Researcher: The target is a bacterial DUF2283 domain-containing protein, or possibly one domain of it: MKDIYYDAEGDILTVNFPHAKVKKETGLEIADTIVLYFDTVEEKPLQMIFICYNRLVQYSRRKPIVLDKLASYPKRLQRLVLKLIQQAPVSNFLEVKALDKDSRHTVRVKKLVLEPKLLEAA

The starting binder is a nanobody, numbered sequentially along its chain: QVQLQESGGGLVQAGGSLTLSCAVSGLTSSIKTMGWFRQAPGKEREFVAAILLRSGKTYYTDSVKGRFTISRDNAKNTVFLQMNSLKPEDTAVYYCAAARNRIFGSSPLEELYDYWGQGTQVTVSS

Predicted complex (target, then binder):
Amino acid sequence: MKDIYYDAEGDILTVNFPHAKVKKETGLEIADTIVLYFDTVEEKPLQMIFICYNRLVQYSRRKPIVLDKLASYPKRLQRLVLKLIQQAPVSNFLEVKALDKDSRHTVRVKKLVLEPKLLEAA
Amino acid sequence: QVQLQESGGGLVQAGGSLTLSCAVSGLTSSIKTMGWFRQAPGKEREFVAAILLRSGKTYYTDSVKGRFTISRDNAKNTVFLQMNSLKPEDTAVYYCAAARNRIFGSSPLEELYDYWGQGTQVTVSS
Repeated sequence: MKDIYYDAEGDILTVNFPHAKVKKETGLEIADTIVLYFDTVEEKPLQMIFICYNRLVQYSRRKPIVLDKLASYPKRLQRLVLKLIQQAPVSNFLEVKALDKDSRHTVRVKKLVLEPKLLEAA
Repeated sequence: QVQLQESGGGLVQAGGSLTLSCAVSGLTSSIKTMGWFRQAPGKEREFVAAILLRSGKTYYTDSVKGRFTISRDNAKNTVFLQMNSLKPEDTAVYYCAAARNRIFGSSPLEELYDYWGQGTQVTVSS
């Protein structure tokens, strides 16, 4: 969780999760402009990318983002992604809630509680 | 209703070059990712390269980086794999694949790809 980089020009937040060795890396959109990279063998998060990060924080605070893109992936990967985003370290960046009994989920993108210089250094 | 047809395979000496083509037909507007996989005799099919059709972003497996280049034509109906500095271990049946989703990373699972070609044989002699 130490490699957090913010590109102020593009409003892109990149979060790199520490790992010893990557077996099989896959990256999927979990929502528009939110990409999760994870290891499908070790079942661990590797990287998360938020494009238009500050906009996502503001928008999702008022209107949680429905994770409807997940339904387009194989069911095994849907379950794995939902598991990963609801656990630390990913849950430090996303608040996940079940929407209703039909198994849909929403996310709010969390505002990082960081020093302003760190967010501006990117 | 997407159909993929590979061409350009053949026999080539080590150190040589070969260009594979994948013609895409049918409902092509639904396709967001194109890729190449390969399967050597007795081995699992493995990822080689992919391109995101809208952005042009590319991904490669480590063993082909710097030697292989994936590209597309302007009409986005044909995807190419330029293979340079070929080695005997590149010998395999090469498959073109297409996905309706954007798929990122250098080791994506083949189950994320919706459509597959028939394969074209590449043999690299020592």

Where do they meet?

Modeller: The site spans the target's strand residues Glu25 to Glu29, Val35, Tyr37 and Phe38, helical Ser72, Arg76 and Leu77, and nearby loops. The binder approaches mainly with its CDR3 loop. Every structure and binding effect here is computed, not measured.

Researcher: The binder's Tyr59, in CDR2, hydrogen-bonds to the target's Tyr37. Its Glu111, in CDR3, rests on target Pro74 and forms a salt bridge with Arg76. What would you expect from leucine in place of Tyr59 and arginine in place of Glu111?

Modeller: Expect much weaker binding, with no reliable pose. Leucine lacks the hydroxyl, and arginine would face another positive charge. Either could be responsible, and the starting design remains the current lead.

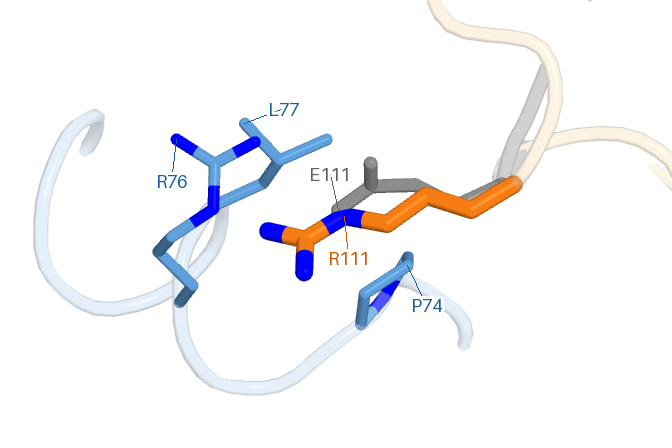
Arginine in place of Glu111, overlaid on the earlier pose by target Pro74, Arg76 and Leu77, with the old side chain gray, the new one orange and the target blue. Here and below, any dashes link polar atoms that lie close in one sampled model; the discussion ignores those that don't recur across predictions.

Researcher: In CDR3, Ser106 hydrogen-bonds to target Glu25, while Tyr113 has no steady contact. Would asparagine in place of Ser106 and phenylalanine in place of Tyr113 change binding?

Modeller: Yes, it is predicted to be stronger, and both mutations enter the current lead. Asn106 bonds to Glu25 through its own backbone, Phe113 still makes no lasting contact, and the binder's Arg102 now packs against target Glu29. The loop may settle better, but neither mutation can take the credit alone.

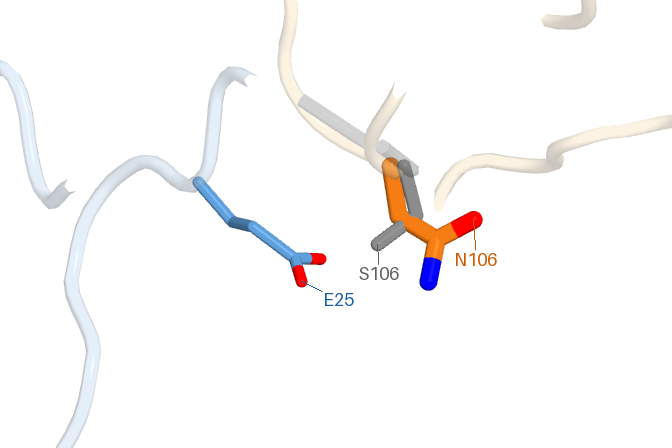
Asparagine in place of Ser106, beside target Glu25.

Researcher: The binder's Ile103 grazes target Gly27 and Leu28, and its Leu112 packs against Leu28 and Leu77. Do aspartate in place of Ile103 and isoleucine in place of Leu112 make it stickier?

Modeller: No, it is predicted to be far less sticky, and its placement becomes uncertain. A charge near nonpolar surface could be costly, as could branching close to the backbone at 112.

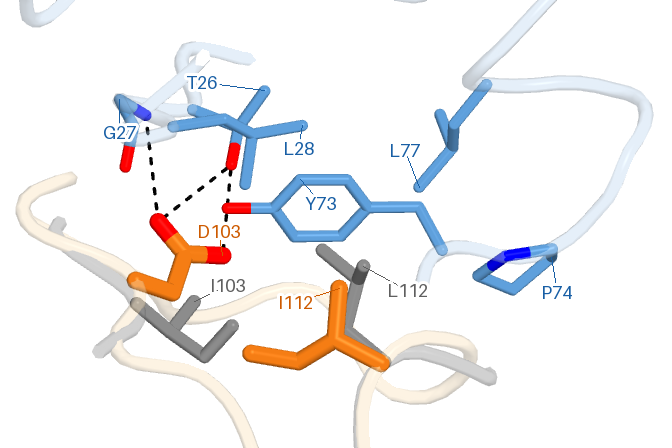
Aspartate in place of Ile103 and isoleucine in place of Leu112, near target Gly27, Leu28 and Leu77.

Researcher: Arg102 lies against target Glu29 in a salt bridge, and Leu112 touches those two target leucines. With threonine in place of Arg102 and lysine in place of Leu112, does the binder attach better?

Modeller: No, it attaches far less well in the prediction, which finds no convincing arrangement. The design probably suffers from removing a charge pair, pushing a charge into a hydrophobic patch, or both.

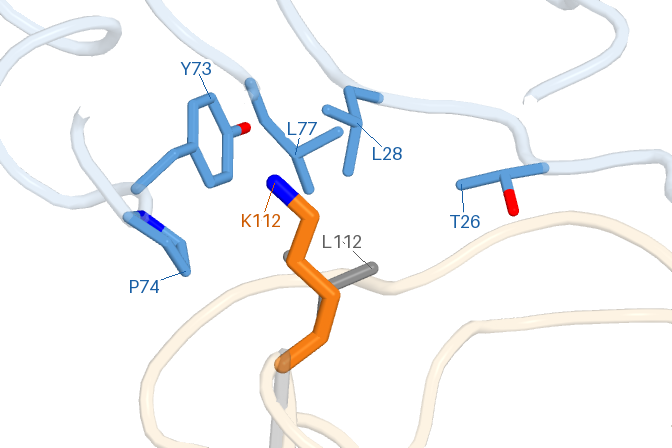
Lysine in place of Leu112, overlaid on the earlier pose near target Leu28, Tyr73 and Leu77.

Researcher: Pro108, also in CDR3, only brushes target Glu25 and Thr26. What about asparagine in place of Pro108?

Modeller: Expect weaker binding. Asn108 touches them just as lightly, but the binder's Asn106 loses its backbone bond to Glu25. The effect may travel through the loop's shape.

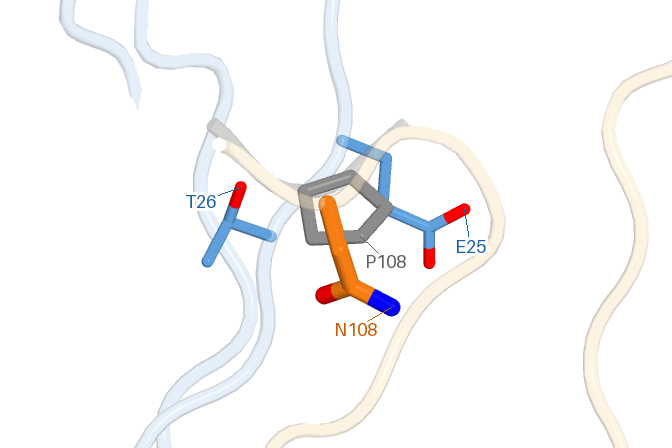
Asparagine in place of Pro108, near target Glu25 and Thr26.

Researcher: The binder's Phe104 makes a backbone-to-backbone hydrogen bond with target Gly27 and covers Gly27, Glu29, Val35 and Tyr37. Would valine in place of Phe104 make a difference?

Modeller: Yes, predicted binding is much weaker, with no trustworthy pose. Valine is hydrophobic too, but probably too small to cover the surface that the ring does.

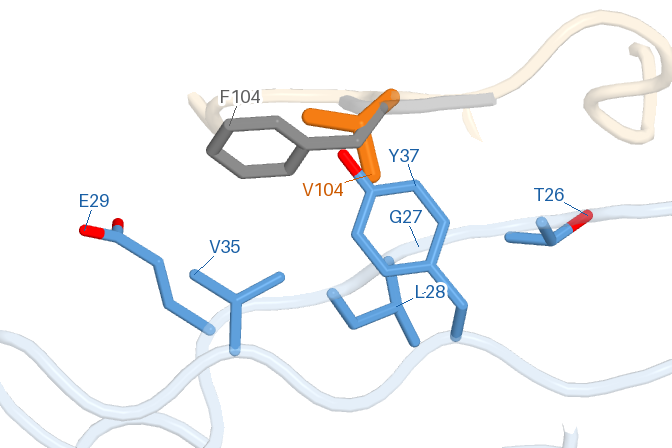
Valine in place of Phe104, overlaid on the earlier pose by target Gly27, Glu29, Val35 and Tyr37.

Researcher: Back at Pro108, with its light touch on target Glu25 and Thr26, does methionine in place of Pro108 make the binder stickier?

Modeller: Yes, it is modelled as stickier and becomes the current lead. Met108 itself still makes little contact. The binder's Asn106, however, trades its earlier bond for backbone pairing with target Glu25 and side-chain bonds to the backbones of Lys23 and Glu25. The binder's Tyr59 lets go of target Tyr37, and its Ser107 stops packing on Glu25. The loop apparently reseats, though the contacts don't explain why methionine helps where asparagine hurts.

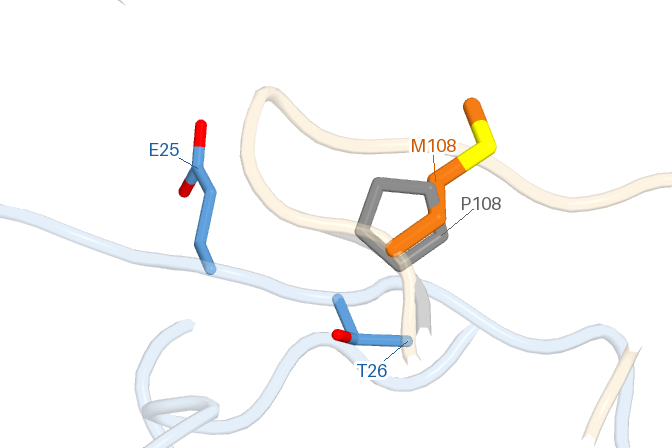
Methionine in place of Pro108, near target Glu25 and Thr26.

Researcher: The binder's Asn101 hydrogen-bonds to both the side chain and backbone of target Ser72 and leans on Tyr73. Does it attach better with glycine in place of Asn101?

Modeller: No, predicted attachment is far poorer, and no pose is dependable. Glycine has no side chain to make those contacts and may also loosen the loop.

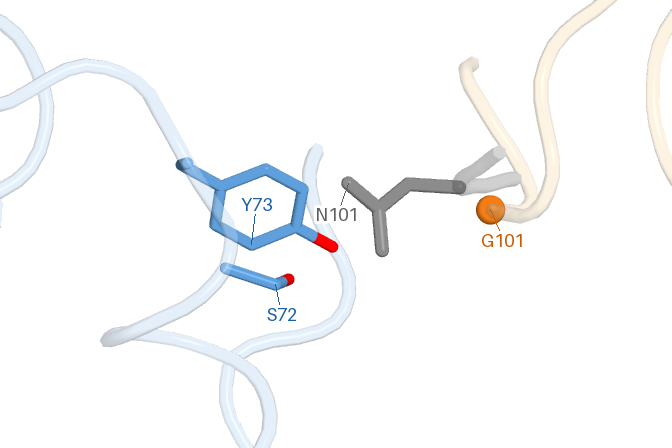
Glycine in place of Asn101, by target Ser72 and Tyr73.

Researcher: Asn106 holds the target backbone at Lys23 and Glu25. Glu111 pairs with target Arg76 and packs against Pro74 and Leu77. What would you expect from leucine in place of Asn106 and aspartate in place of Glu111?

Modeller: Expect much weaker binding and an unresolved placement. Leucine's side chain cannot hydrogen-bond, and aspartate keeps the charge but shortens the reach. This design cannot separate the two effects.

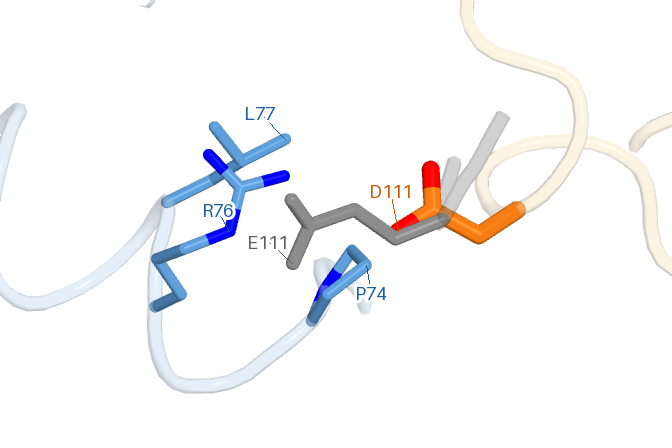
Aspartate in place of Glu111, near target Pro74, Arg76 and Leu77.

Researcher: Given those same bonds to target Lys23 and Glu25, would glutamate in place of Asn106, alone, alter binding?

Modeller: Yes, it is predicted to be weaker. Backbone pairing with Glu25 survives, but the side-chain bonds go, and the binder's Leu109 loses contact with target Phe38. Glutamate lacks the amide's hydrogen donor and sits near negative Glu25, so repulsion probably contributes.

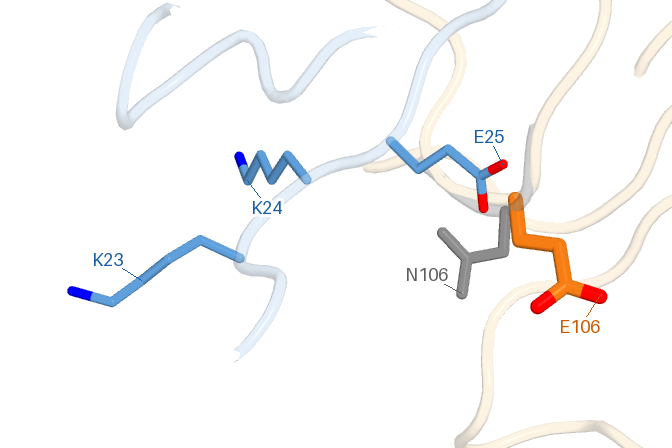
Glutamate in place of Asn106, beside target Lys23, Lys24 and Glu25.

Researcher: In the current lead, Ile103 just skims target Thr26 and Gly27. Does serine in place of Ile103 make the binder stickier?

Modeller: No, it is computed to be far less sticky. Ser103 still skims Gly27, but the binder's Asn101 loses its bond to the backbone of target Ser72, and Asn106 loses those from its side chain to Lys23 and Glu25. Isoleucine may brace the loop for its neighbours.

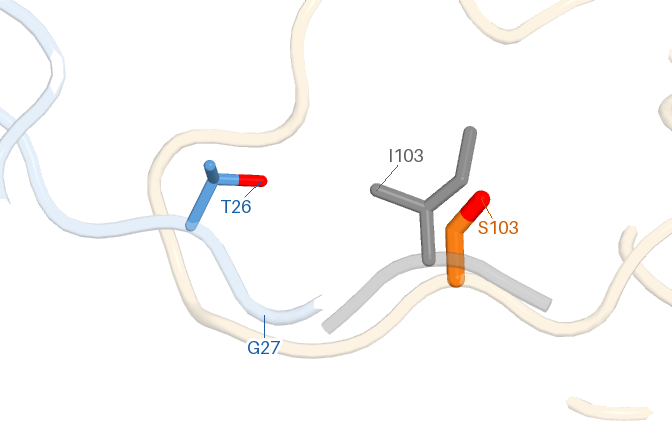
Serine in place of Ile103, near target Thr26 and Gly27.

Researcher: The binder's Ser107 packs against target Lys24 and Thr40, and its backbone bonds to Glu25, Thr26 and Thr40. Its Leu109 touches target Phe38, Thr40 and Leu77. Is attachment better with isoleucine in place of Ser107 and threonine in place of Leu109?

Modeller: No, it is predicted to be much worse, without a credible pose. Isoleucine could crowd a close backbone fit, while threonine offers less hydrophobic surface. Either might be enough.

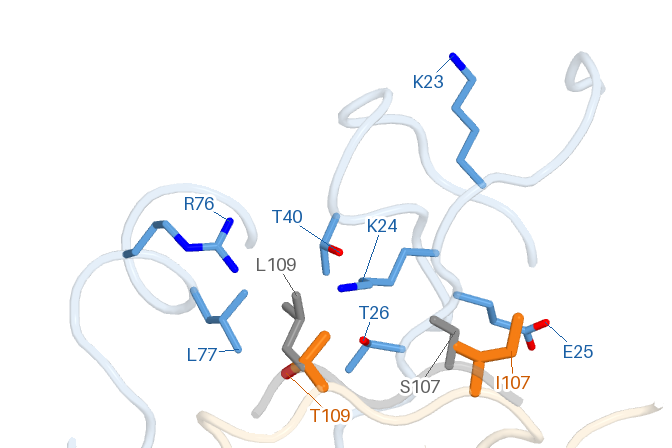
Isoleucine in place of Ser107 and threonine in place of Leu109, near target Lys24, Glu25, Thr40 and Leu77.

Researcher: Phe104 still bonds to target Gly27 and covers Glu29, Val35 and Tyr37. What would you expect from valine in place of Phe104, now that Met108 is present?

Modeller: Expect far weaker binding again, with no settled pose. The reseated loop seems just as dependent on the ring.

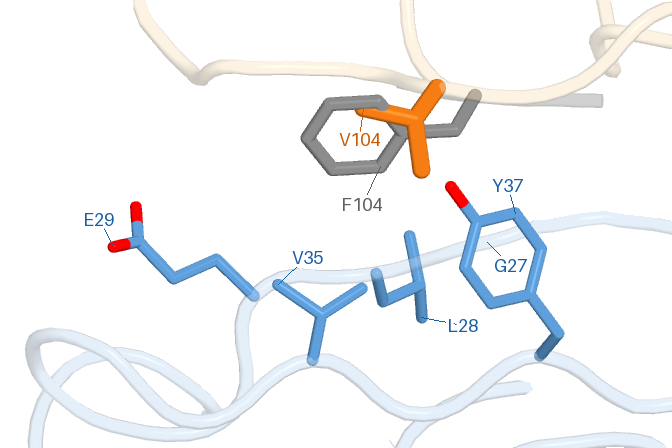
Valine in place of Phe104, by target Gly27, Glu29, Val35 and Tyr37.

Researcher: Leu112 now nestles against target Leu28, Tyr73 and Leu77. Would methionine in place of Leu112 change anything?

Modeller: Yes, predicted binding is much weaker. Met112 keeps those partners and reaches target Thr26, while the binder's Phe104 gains a backbone bond to Thr26 and its Ser107 packs on Glu25. But Asn101 and Asn106 lose their bonds to the target backbone at Ser72 and Lys23 respectively, and Arg102 stops packing on Glu29. The longer chain may shift the loop, so extra contacts need not mean a better fit.

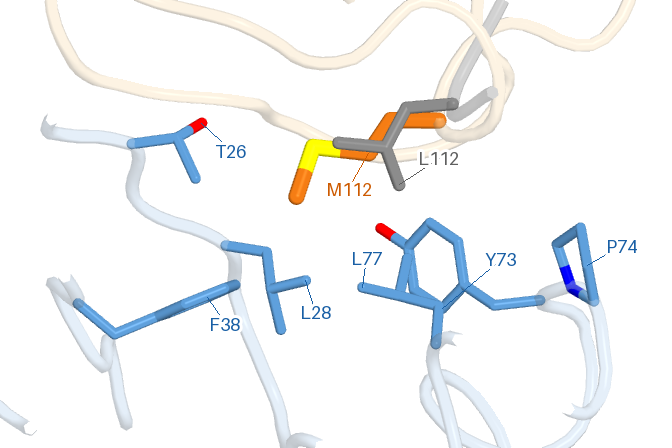
Methionine in place of Leu112, among target Thr26, Leu28, Tyr73 and Leu77.

Researcher: Over target Gly27, Glu29, Val35 and Tyr37, does isoleucine in place of Phe104 make the binder stickier?

Modeller: No, it is predicted to be far less sticky, with no reliable placement. Like valine, isoleucine branches near the backbone and probably cannot stand in for a broad, flat ring.

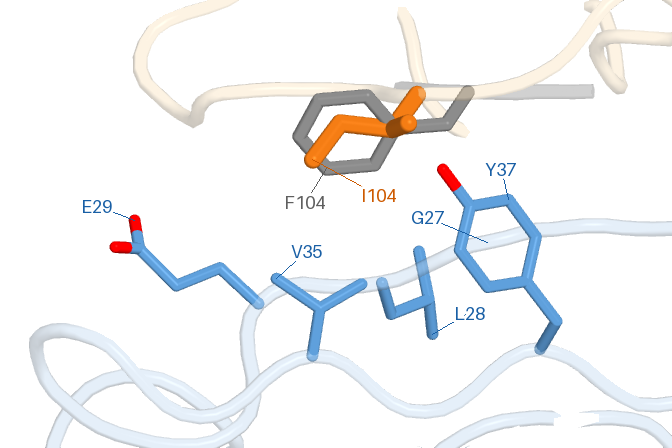
Isoleucine in place of Phe104, by target Gly27, Glu29, Val35 and Tyr37.

Researcher: Where Asn101 bonds to target Ser72 and leans on Tyr73, does histidine in place of Asn101 improve attachment?

Modeller: No, predicted attachment is about as before, so the current lead stays. His101 loses the bond to Ser72's backbone but keeps the one to its side chain and packs against both residues. Unlike glycine, it seems able to do much of asparagine's job.

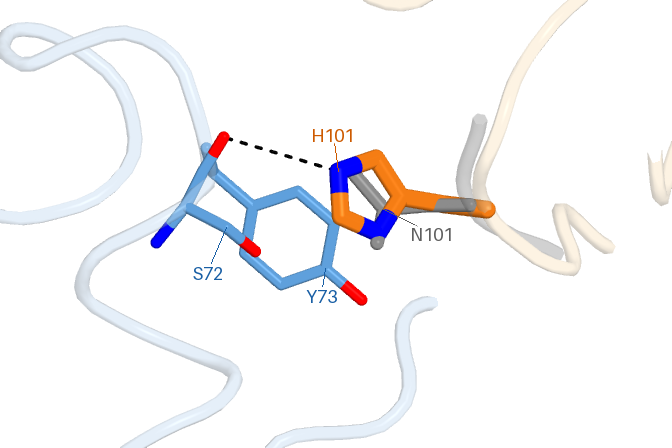
Histidine in place of Asn101, beside target Ser72 and Tyr73.

Researcher: The binder's Arg102 has its salt bridge and packing with target Glu29, and its Gly105 lightly touches Glu25, Gly27 and Tyr37. What would you expect from serine in place of Arg102 and threonine in place of Gly105?

Modeller: Expect much weaker binding, with the pose left uncertain. Serine cannot form the salt bridge, and threonine may not fit where glycine does. Their shares are unknown.

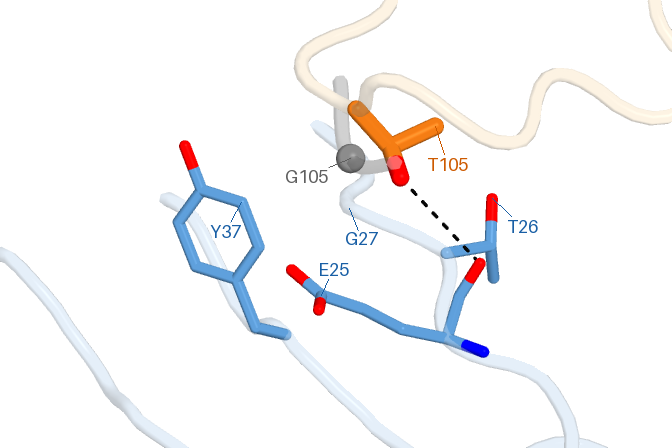
Threonine in place of Gly105, near target Glu25, Gly27 and Tyr37.

Researcher: Which design comes out best overall?

Modeller: The one carrying Asn106, Met108 and Phe113. It has a confidently modelled interface and is predicted to bind far better than the start.

Its sequence is: QVQLQESGGGLVQAGGSLTLSCAVSGLTSSIKTMGWFRQAPGKEREFVAAILLRSGKTYYTDSVKGRFTISRDNAKNTVFLQMNSLKPEDTAVYYCAAARNRIFGNSMLEELFDYWGQGTQVTVSS

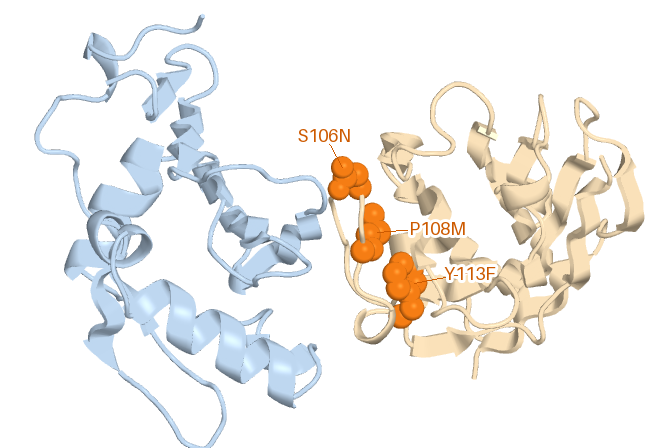
The final complex, with the target pale blue, the binder pale orange and side chains that differ from the start as orange spheres.

Researcher: So what does this target want from a binder?

Modeller: The predictions favor a CDR3 that pairs its backbone with the target's strand at Glu25 and Gly27. On the binder, they favor an aromatic ring at 104, a neutral amide at 106, a hydrogen-bonding asparagine or histidine at 101, and leucine at 112 against the target's hydrophobic patch. Ile103 and Met108 seem to help indirectly.

The binder's Arg102 and Glu111 complement target Glu29 and Arg76, Leu109 adds hydrophobic packing, and Gly105 and Ser107 stay small near the strand. All look worth keeping, though they are only mutated in pairs here. The predictions argue against small branched residues at 104, glycine at 101, serine at 103, asparagine at 108, methionine at 112, and a negative charge at 106 beside the target's Glu25.